# A helical minibinder for an ELKS family protein

The surface that this binder covers is largely helical, with leucine, valine and tyrosine side chains lying among polar and charged ones. It belongs to ELKS/Rab6-interacting/CAST family member 1-like, a vertebrate protein, and an 83-residue minibinder meets it with two helices. Every structure and outcome here is a computed prediction, not a laboratory measurement.

Target sequence: MSVIALTAAVDQADAALTFQHILRCEIGPSSSSAHQALTNYQIIQPLLELDQNRSKLKLYIGHLTALCHDRDPLILRGLTPPASYNLDDDQAAWENELQKMTQEQLQDELEKGERDNAELQEFANAILQQIADHCPDILEQVVNALEESS

Starting binder sequence: GEKERKRERLEILEEIIEILKTIIVYLIQYMMPLMIKIDKVKDKKVKKELEDILKSVEKVLKILLRFLRAVMEELEEVEEELN

Backbone model:
């Protein structure tokens, strides 16, 4: 079984367990209210997961940039951090705002979170490629930095 | 002659280095999603299986990194002999 196939199977199992939990914790007697609560939970949970992943990616990028700076700061020349890397967000305020959002607003937040994570991943990959091209001797330290970001 | 054989060796070493870099980069690029998925998994048996896979990837990475370092040192020696 490949890593990709195993990861996909885990994603399906996690979705099933989440769905079972929602069914047990059904909110309100109205089927319309219960449907809305289930729909919001299905969007809010992935948003919280994306935010955790964003934090881990920022830590990883921070370690990568520190390694580059110590070895040769010119490795980073020409690389521009995405706007999402430099944001210092109030997590508690953001989580409170999620509870007030409409389904459409939550979907917009989800799409933004996905774009931000993709941008951070692309930035990390660009730094990694520069390291491999110019300072491959520090690749072992990159592996250590990735382990610390978990 | 001797210089031509050393140039052929240098080309082989450079090709090996590029292959190793490519494999190492691919493995590193997939570690972050795997690590994130491990944190999210609730089934303890599945989580353990994923952790074992991650440990195997880390072990392979360390072997490839040692090999990369050895090949890069050999390349430096050959380059010095050509100059």
């Amino acid at each position: 079984m490949s890593v990709i196939a195993l990861t996909a199977a885990v994603d399906q199992a996690d979705a099933a367990l989440t769905f079972q939990h929602i069914l047990r914790c059904e909110i309100g007697p109205s089927s319309s209210s219960a449907h809305q609560a289930l729909t919001n939970y299905q969007i809010i949970q992935p948003l919280l997961e994306l935010d955790q992943n964003r934090s881990k990616l920022k830590l990883y990028i921070g370690h990568l940039t520190a390694l580059c700076h110590d070895r040769d700061p010119l490795i980073l020349r020409g690389l521009t951090p995405p706007a999402s890397y430099n944001l210092d967000d109030d997590q508690a305020a953001w989580e409170n705002e999620l509870q007030k959002m409409t389904q459409e607003q939550l979907q917009d937040e989800l799409e933004k979170g996905e774009r931000d994570n993709a941008e951070l991943q692309e930035f990390a990959n660009a730094i990694l490629q520069q390291i491999a091209d110019h300072c491959p001797d520090i690749l072992e330290q990159v592996v250590n930095a990735l382990e610390e970001s978990s | 002659g001797e210089k031509e054989r050393k140039r052929e060796r240098l080309e082989i070493l450079e090709e090996i280095i590029e292959i190793l870099k490519t494999i190492i980069v691919y493995l590193i690029q997939y570690m972050m999603p795997l690590m994130i998925k491990i944190d999210k998994v609730k089934d303890k048996k599945v989580k353990k299986e994923l952790e074992d896979i991650l440990k195997s990837v880390e072990k392979v990475l360390k072997i490839l990194l040692r090999f990369l370092r050895a090949v890069m040192e050999e390349l430096e020696e050959v380059e010095e002999e050509l100059n």

Each mutant is made from the current lead, initially the starting binder, and compared with it. Mutations always refer to binder residues.

## The polar rim and hydrophobic center

The first mutant combines Lys40→Met and Leu61→Met. Lys40, in helix 1, rests on target Glu49 and hydrogen-bonds to Gln52, while Leu61, in helix 2, grazes target Val143. The pair is predicted to be affinity-neutral, and the lead stands. Met40 lies against target Glu49, Gln52 and Asn53, and Met61 against Val143, so added packing may offset the lost hydrogen bond.

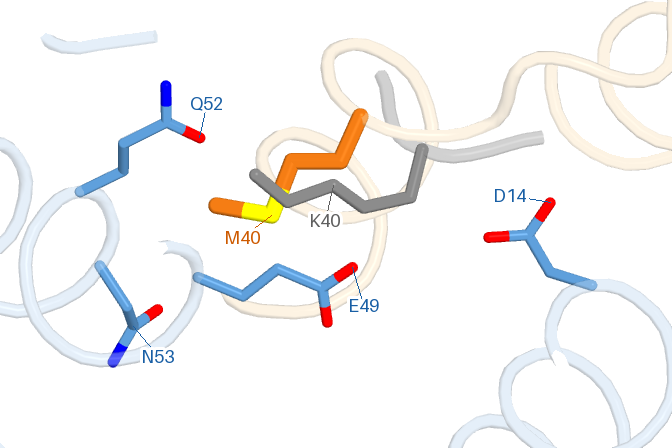
Lys40→Met near target Glu49, Gln52 and Asn53, with the old side chain gray, the new one orange and target residues blue. Throughout, dashed lines are the polar contacts of just the one model drawn; a bond that most other predictions lack is treated as absent in the text.

Ile28→Lys and Met35→Ile both alter helix 1. Ile28 sits against target Leu128, Val142 and Val143, and Met35 against Leu146, Glu147 and Ser150. Of the two designs, the current lead is by far the better predicted binder. The mutant has no reliable placement on the target. Burying a charge among hydrophobic residues is a plausible cause, although Ile35 may share the responsibility.

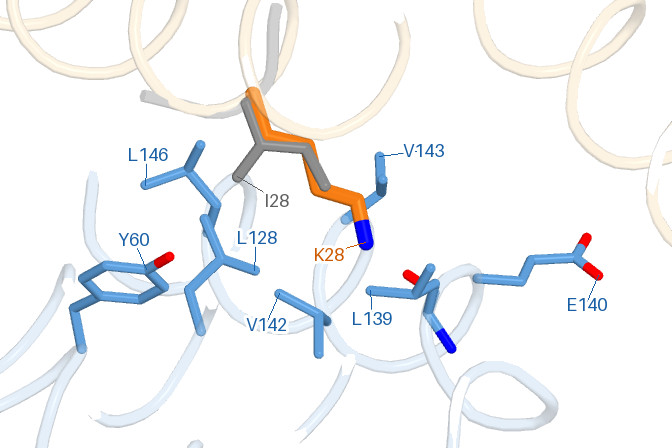
Ile28→Lys, overlaid on the earlier design's pose, with target Leu128, Val142 and Val143.

Leu68→Thr changes a helix 2 residue that only brushes target Pro136 and Leu139. This mutant is expected to engage the target less tightly than the lead. Thr68 makes no persistent contact. Threonine is smaller, more polar and branched at the β-carbon, so it may support the helix and its packing less well.

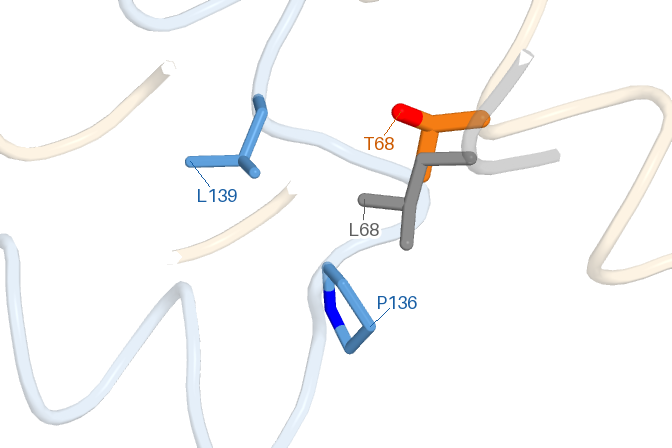
Leu68→Thr beside target Pro136 and Leu139.

## The flanks of the interface

Ile36→Tyr and Ile53→Pro replace residues that touch target Asn53 and Leu6, respectively. Given both, the model expects essentially unaltered binding. Tyr36 packs against target Lys56, Leu57 and Ser150 and hydrogen-bonds to Ser149 and the Lys56 backbone, while Pro53 meets target Met1. Binder residues 28, 31 and 35 each lose a contact, which may cancel these gains.

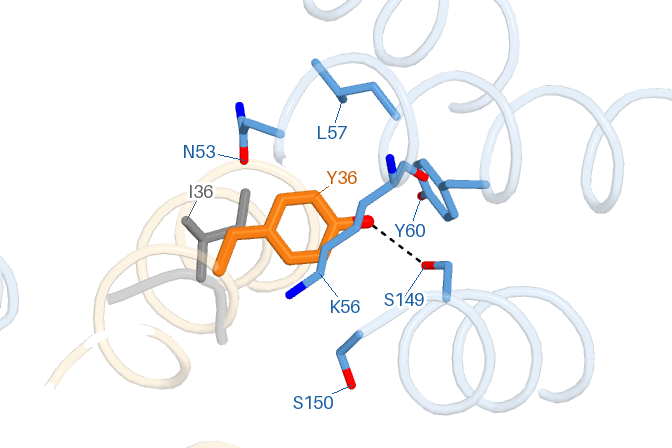
Ile36→Tyr with target Asn53, Lys56, Leu57, Ser149 and Ser150.

Leu50→Phe enlarges a helix 2 side chain resting on target Leu6 and Val10. The change is affinity-neutral in the prediction. Phe50 touches the same two residues, suggesting that this edge accepts extra bulk without rewarding it.

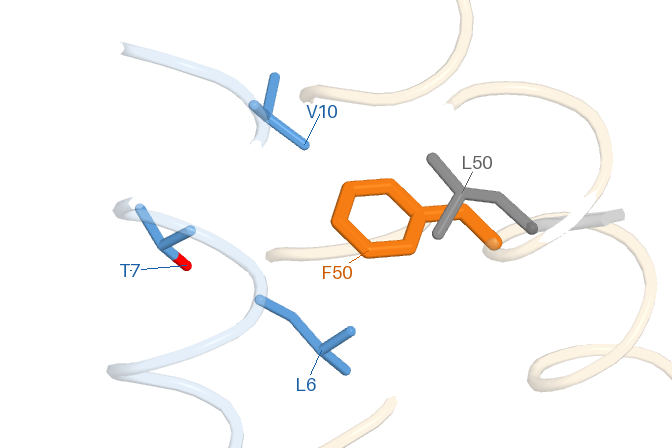
Leu50→Phe beside target Leu6 and Val10.

Arg69→Tyr removes a salt bridge between helix 2 and target Glu140. Neither design emerges as the better predicted binder, so the lead is retained. Tyr69 lies against target Asp137 and Glu140 and hydrogen-bonds to their backbone and that of Pro136, apparently an even trade.

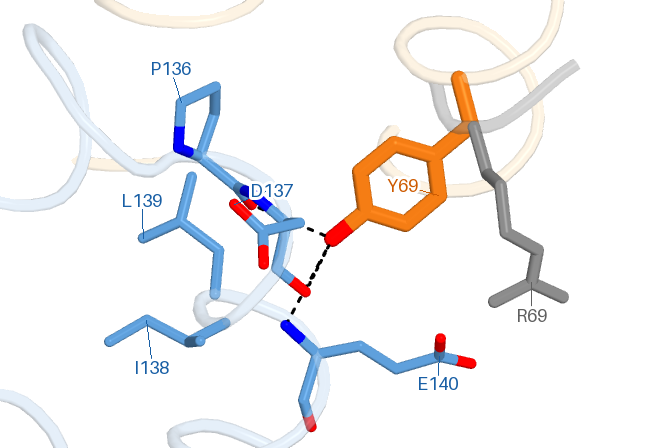
Arg69→Tyr with target Pro136, Asp137 and Glu140.

## The hydrophobic face of the binder

Met32→Leu is paired with Ile53→Val. Met32 reaches target Leu57, Tyr60 and Leu146, and Ile53 touches target Leu6. The mutant is modelled as binding about as tightly as the lead. Leu32 keeps the same partners, while Val53 has no lasting contact, so the contact with Leu6 seems dispensable.

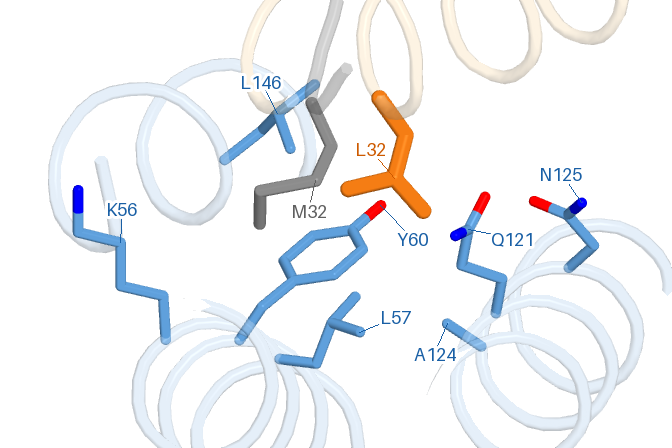
Met32→Leu among target Leu57, Tyr60 and Leu146.

Ile28→Leu comes with Leu65→Asn. Ile28 occupies the patch formed by target Leu128, Val142 and Val143, and Leu65, in helix 2, rests on target Leu139 and Glu140. The model expects improved binding, and this mutant becomes the current lead. Both new residues keep their predecessors' partners, but the surrounding packing adjusts. Binder Ile24 gains target Leu139, Met32 gains Ala124 and Met35 gains Tyr60, while a few other contacts lapse. Leucine may seat helix 1 better, and asparagine may suit the neighboring glutamate, but their contributions cannot be separated here.

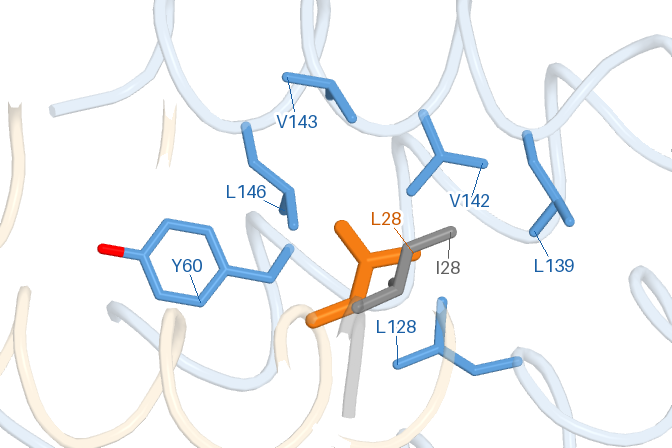
Ile28→Leu among target Leu128, Val142 and Val143.

Leu28→Ile restores the original residue on that patch, alongside Val71→Ala at a position with no consistent target contact. The combination is predicted to reduce affinity and is set aside. Ile28 touches the same residues and Ala71 none, but binder Met32 and Met35 lose their recently gained contacts with target Ala124 and Tyr60. This reversal points toward a preference for leucine at 28, although Ala71 could also matter.

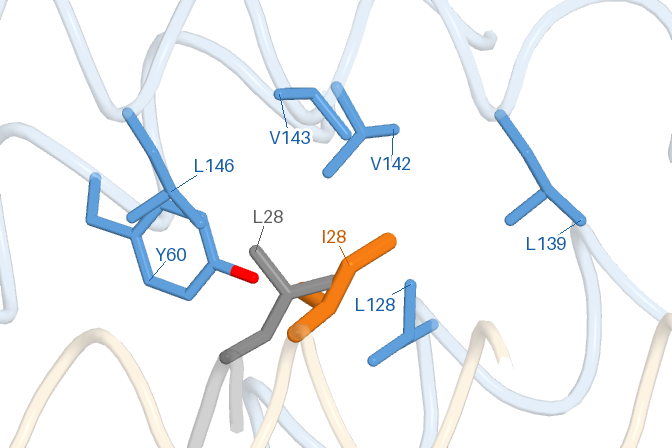
Leu28→Ile among target Leu128, Val142 and Val143.

## The region around binder position 40

Lys40→Asn shortens a side chain that, in the current lead, only skims target Glu49 and Asn53. The mutant is the better predicted binder of the two and becomes the lead, carrying Leu28 and Asn65 with it. Asn40 hydrogen-bonds to both target residues and packs against Glu49. A short amide can donate and accept hydrogen bonds, and probably fits this polar site more precisely than flexible lysine or nonpolar methionine.

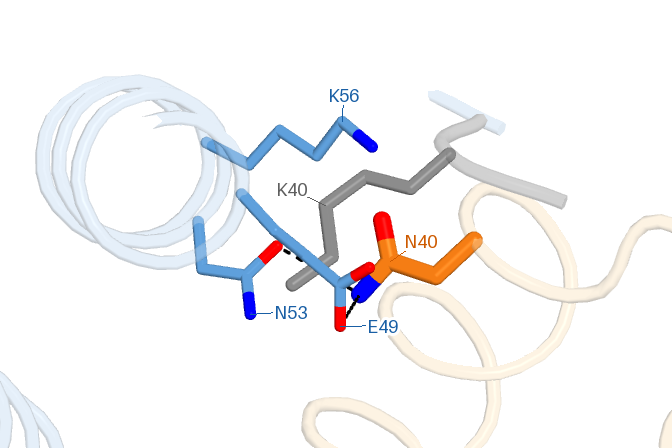
Lys40→Asn with target Glu49, Asn53 and Lys56.

Lys37→His alters a helix 1 residue that now has no stable target contact. The mutant is predicted to bind less tightly, and the lead stays. His37 makes no stable contact either, yet the binder shifts. Its Leu28 leaves target Val143, and its Gln29 loses a hydrogen bond to the backbone of target Asn125. The local contacts do not explain this movement.

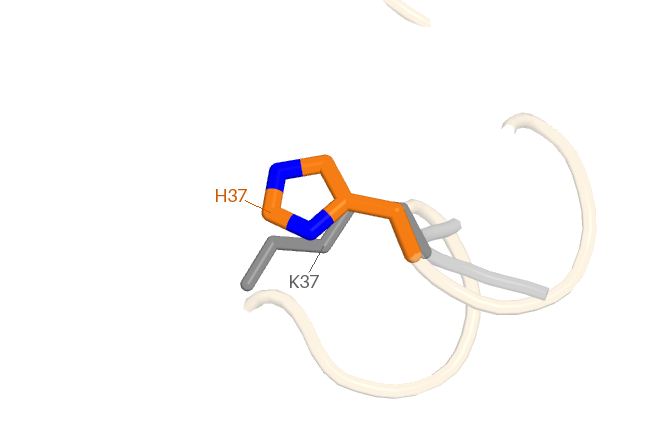
Lys37→His, with the old binder overlaid on the new pose and no target residue near enough to draw.

Val46→Lys places a charge at a helix 2 position that no longer holds any target contact. The model expects little change in binding, and the mutation is not kept. Lys46 also stays clear of the target, presumably leaving its charge in solvent.

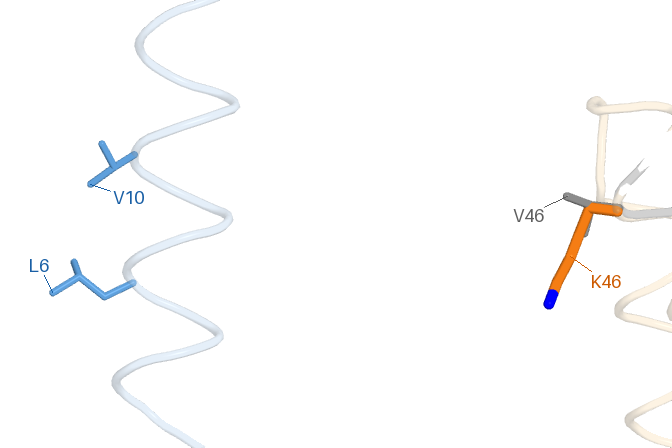
Val46→Lys in the vicinity of target Leu6 and Val10.

## Residues bordering the center

Gln29→Ile is combined with Leu68→Ile. Gln29 packs against target Asn125 and hydrogen-bonds to its backbone, while Leu68 lightly touches target Pro136 and Leu139. The pair causes a large predicted loss of affinity. Ile29 still touches Asn125 but cannot make the hydrogen bond, and Ile68 has no persistent contact. Either could be responsible, since isoleucine shares the β-branching of the threonine tried at 68.

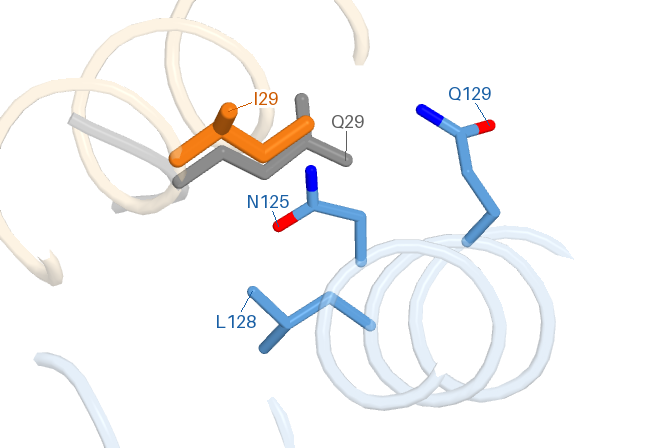
Gln29→Ile near target Asn125, Leu128 and Gln129, with the old binder overlaid on the new pose.

Met72→Gln makes a helix 2 residue resting on target Pro136 more polar. Neither design is the stronger predicted binder, so methionine remains. Gln72 only grazes the proline, suggesting that this peripheral contact contributes little.

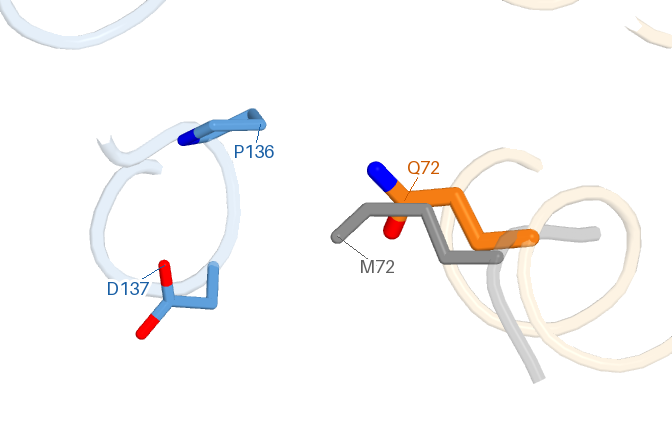
Met72→Gln beside target Pro136 and Asp137.

Tyr30→Glu and Leu34→Met change two helix 1 residues without regular target partners. The mutant is expected to bind about as tightly as the lead and is not adopted. Glu30 reaches target Ile4, and Met34 reaches Thr7. The binder shifts, however, losing contacts that include its Gln29 hydrogen bond, so gains and losses may balance.

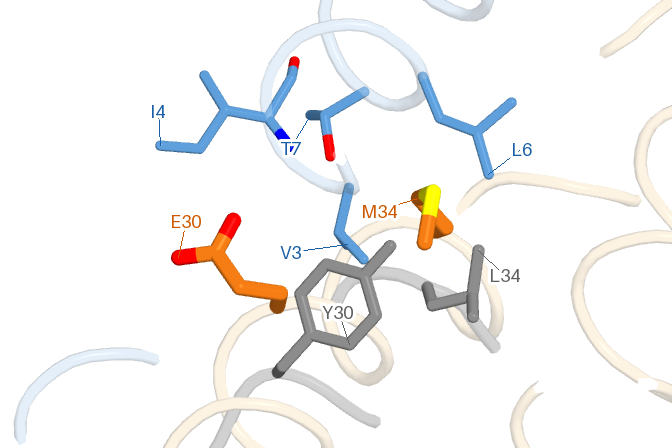
Tyr30→Glu and Leu34→Met near target Ile4 and Thr7.

Leu61→Val shortens a helix 2 side chain that now packs against target Val143. The model expects greatly diminished binding. Val61 still touches Val143, but binder Met31 loses target Leu146, Asn65 loses Leu139, and Arg69 loses its salt bridge to Glu140. Because methionine was tolerated here in an earlier pair, valine's short reach and β-branching may be what disturbs the packing.

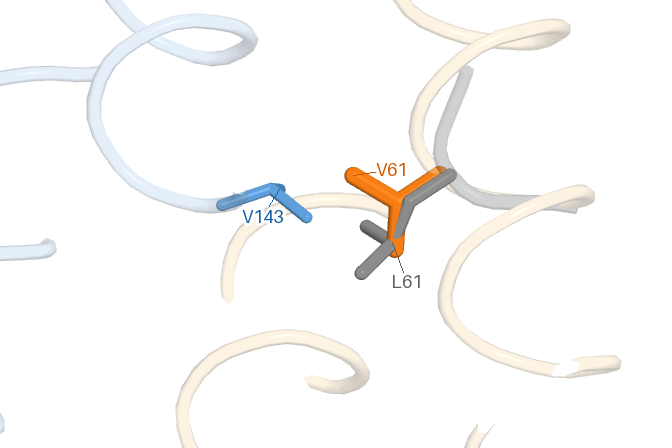
Leu61→Val beside target Val143, with the old binder overlaid on the new pose.

Met35→Glu puts a charge on a residue lying against target Tyr60, Leu146 and Ser150. The mutation is predicted to reduce affinity sharply. Glu35 retains only Leu146, and binder Asn40 loses its hydrogen bond to target Asn53. A carboxylate is probably costly to bury against these largely nonpolar surfaces.

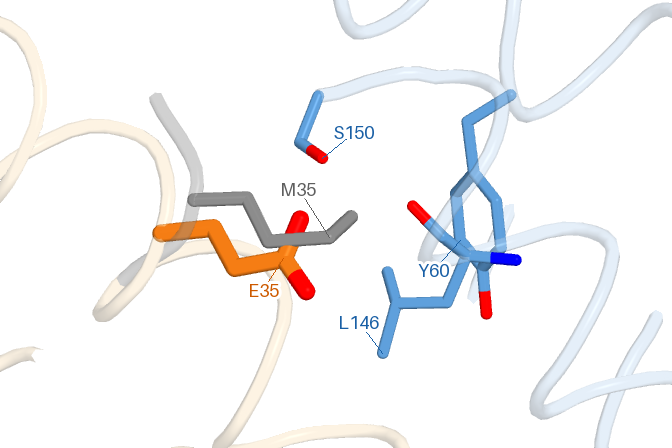
Met35→Glu with target Tyr60, Leu146 and Ser150.

## What the target asks of a binder

The best design carries Ile28→Leu, Lys40→Asn and Leu65→Asn. It is predicted to bind better than the starting design, and its interface is modelled with confidence.

Final binder sequence: GEKERKRERLEILEEIIEILKTIIVYLLQYMMPLMIKIDNVKDKKVKKELEDILKSVEKVLKILNRFLRAVMEELEEVEEELN

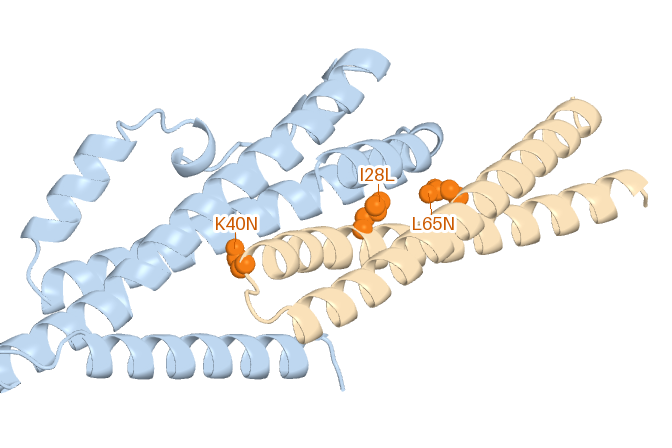
The final complex, with the target pale blue, the binder pale orange and side chains that differ from the start as orange spheres.

The predictions favor a hydrophobic center. Binder Leu28 covers target Leu128, Val142 and Val143, while binder Met31, Met32 and Met35 gather around target Leu146, with the latter two also reaching Tyr60. Position 32 appears to accept leucine too. Position 61 seems to need the length of leucine or methionine against target Val143.

Around this center, the predictions favor well-placed polar groups, most clearly asparagine at 40 facing target Glu49 and Asn53. Binder Gln29 and Asn65 are worth retaining, although neither was tested alone. Peripheral positions 46, 50, 69 and 72 tolerate the substitutions tried without an evident gain.

The model argues against glutamate at 35 and, less conclusively, lysine at 28. It also disfavors histidine at 37 and β-branched residues at 61 and probably 68. The results at 37 and 68 suggest that even residues with little or no target contact can influence how the binder sits.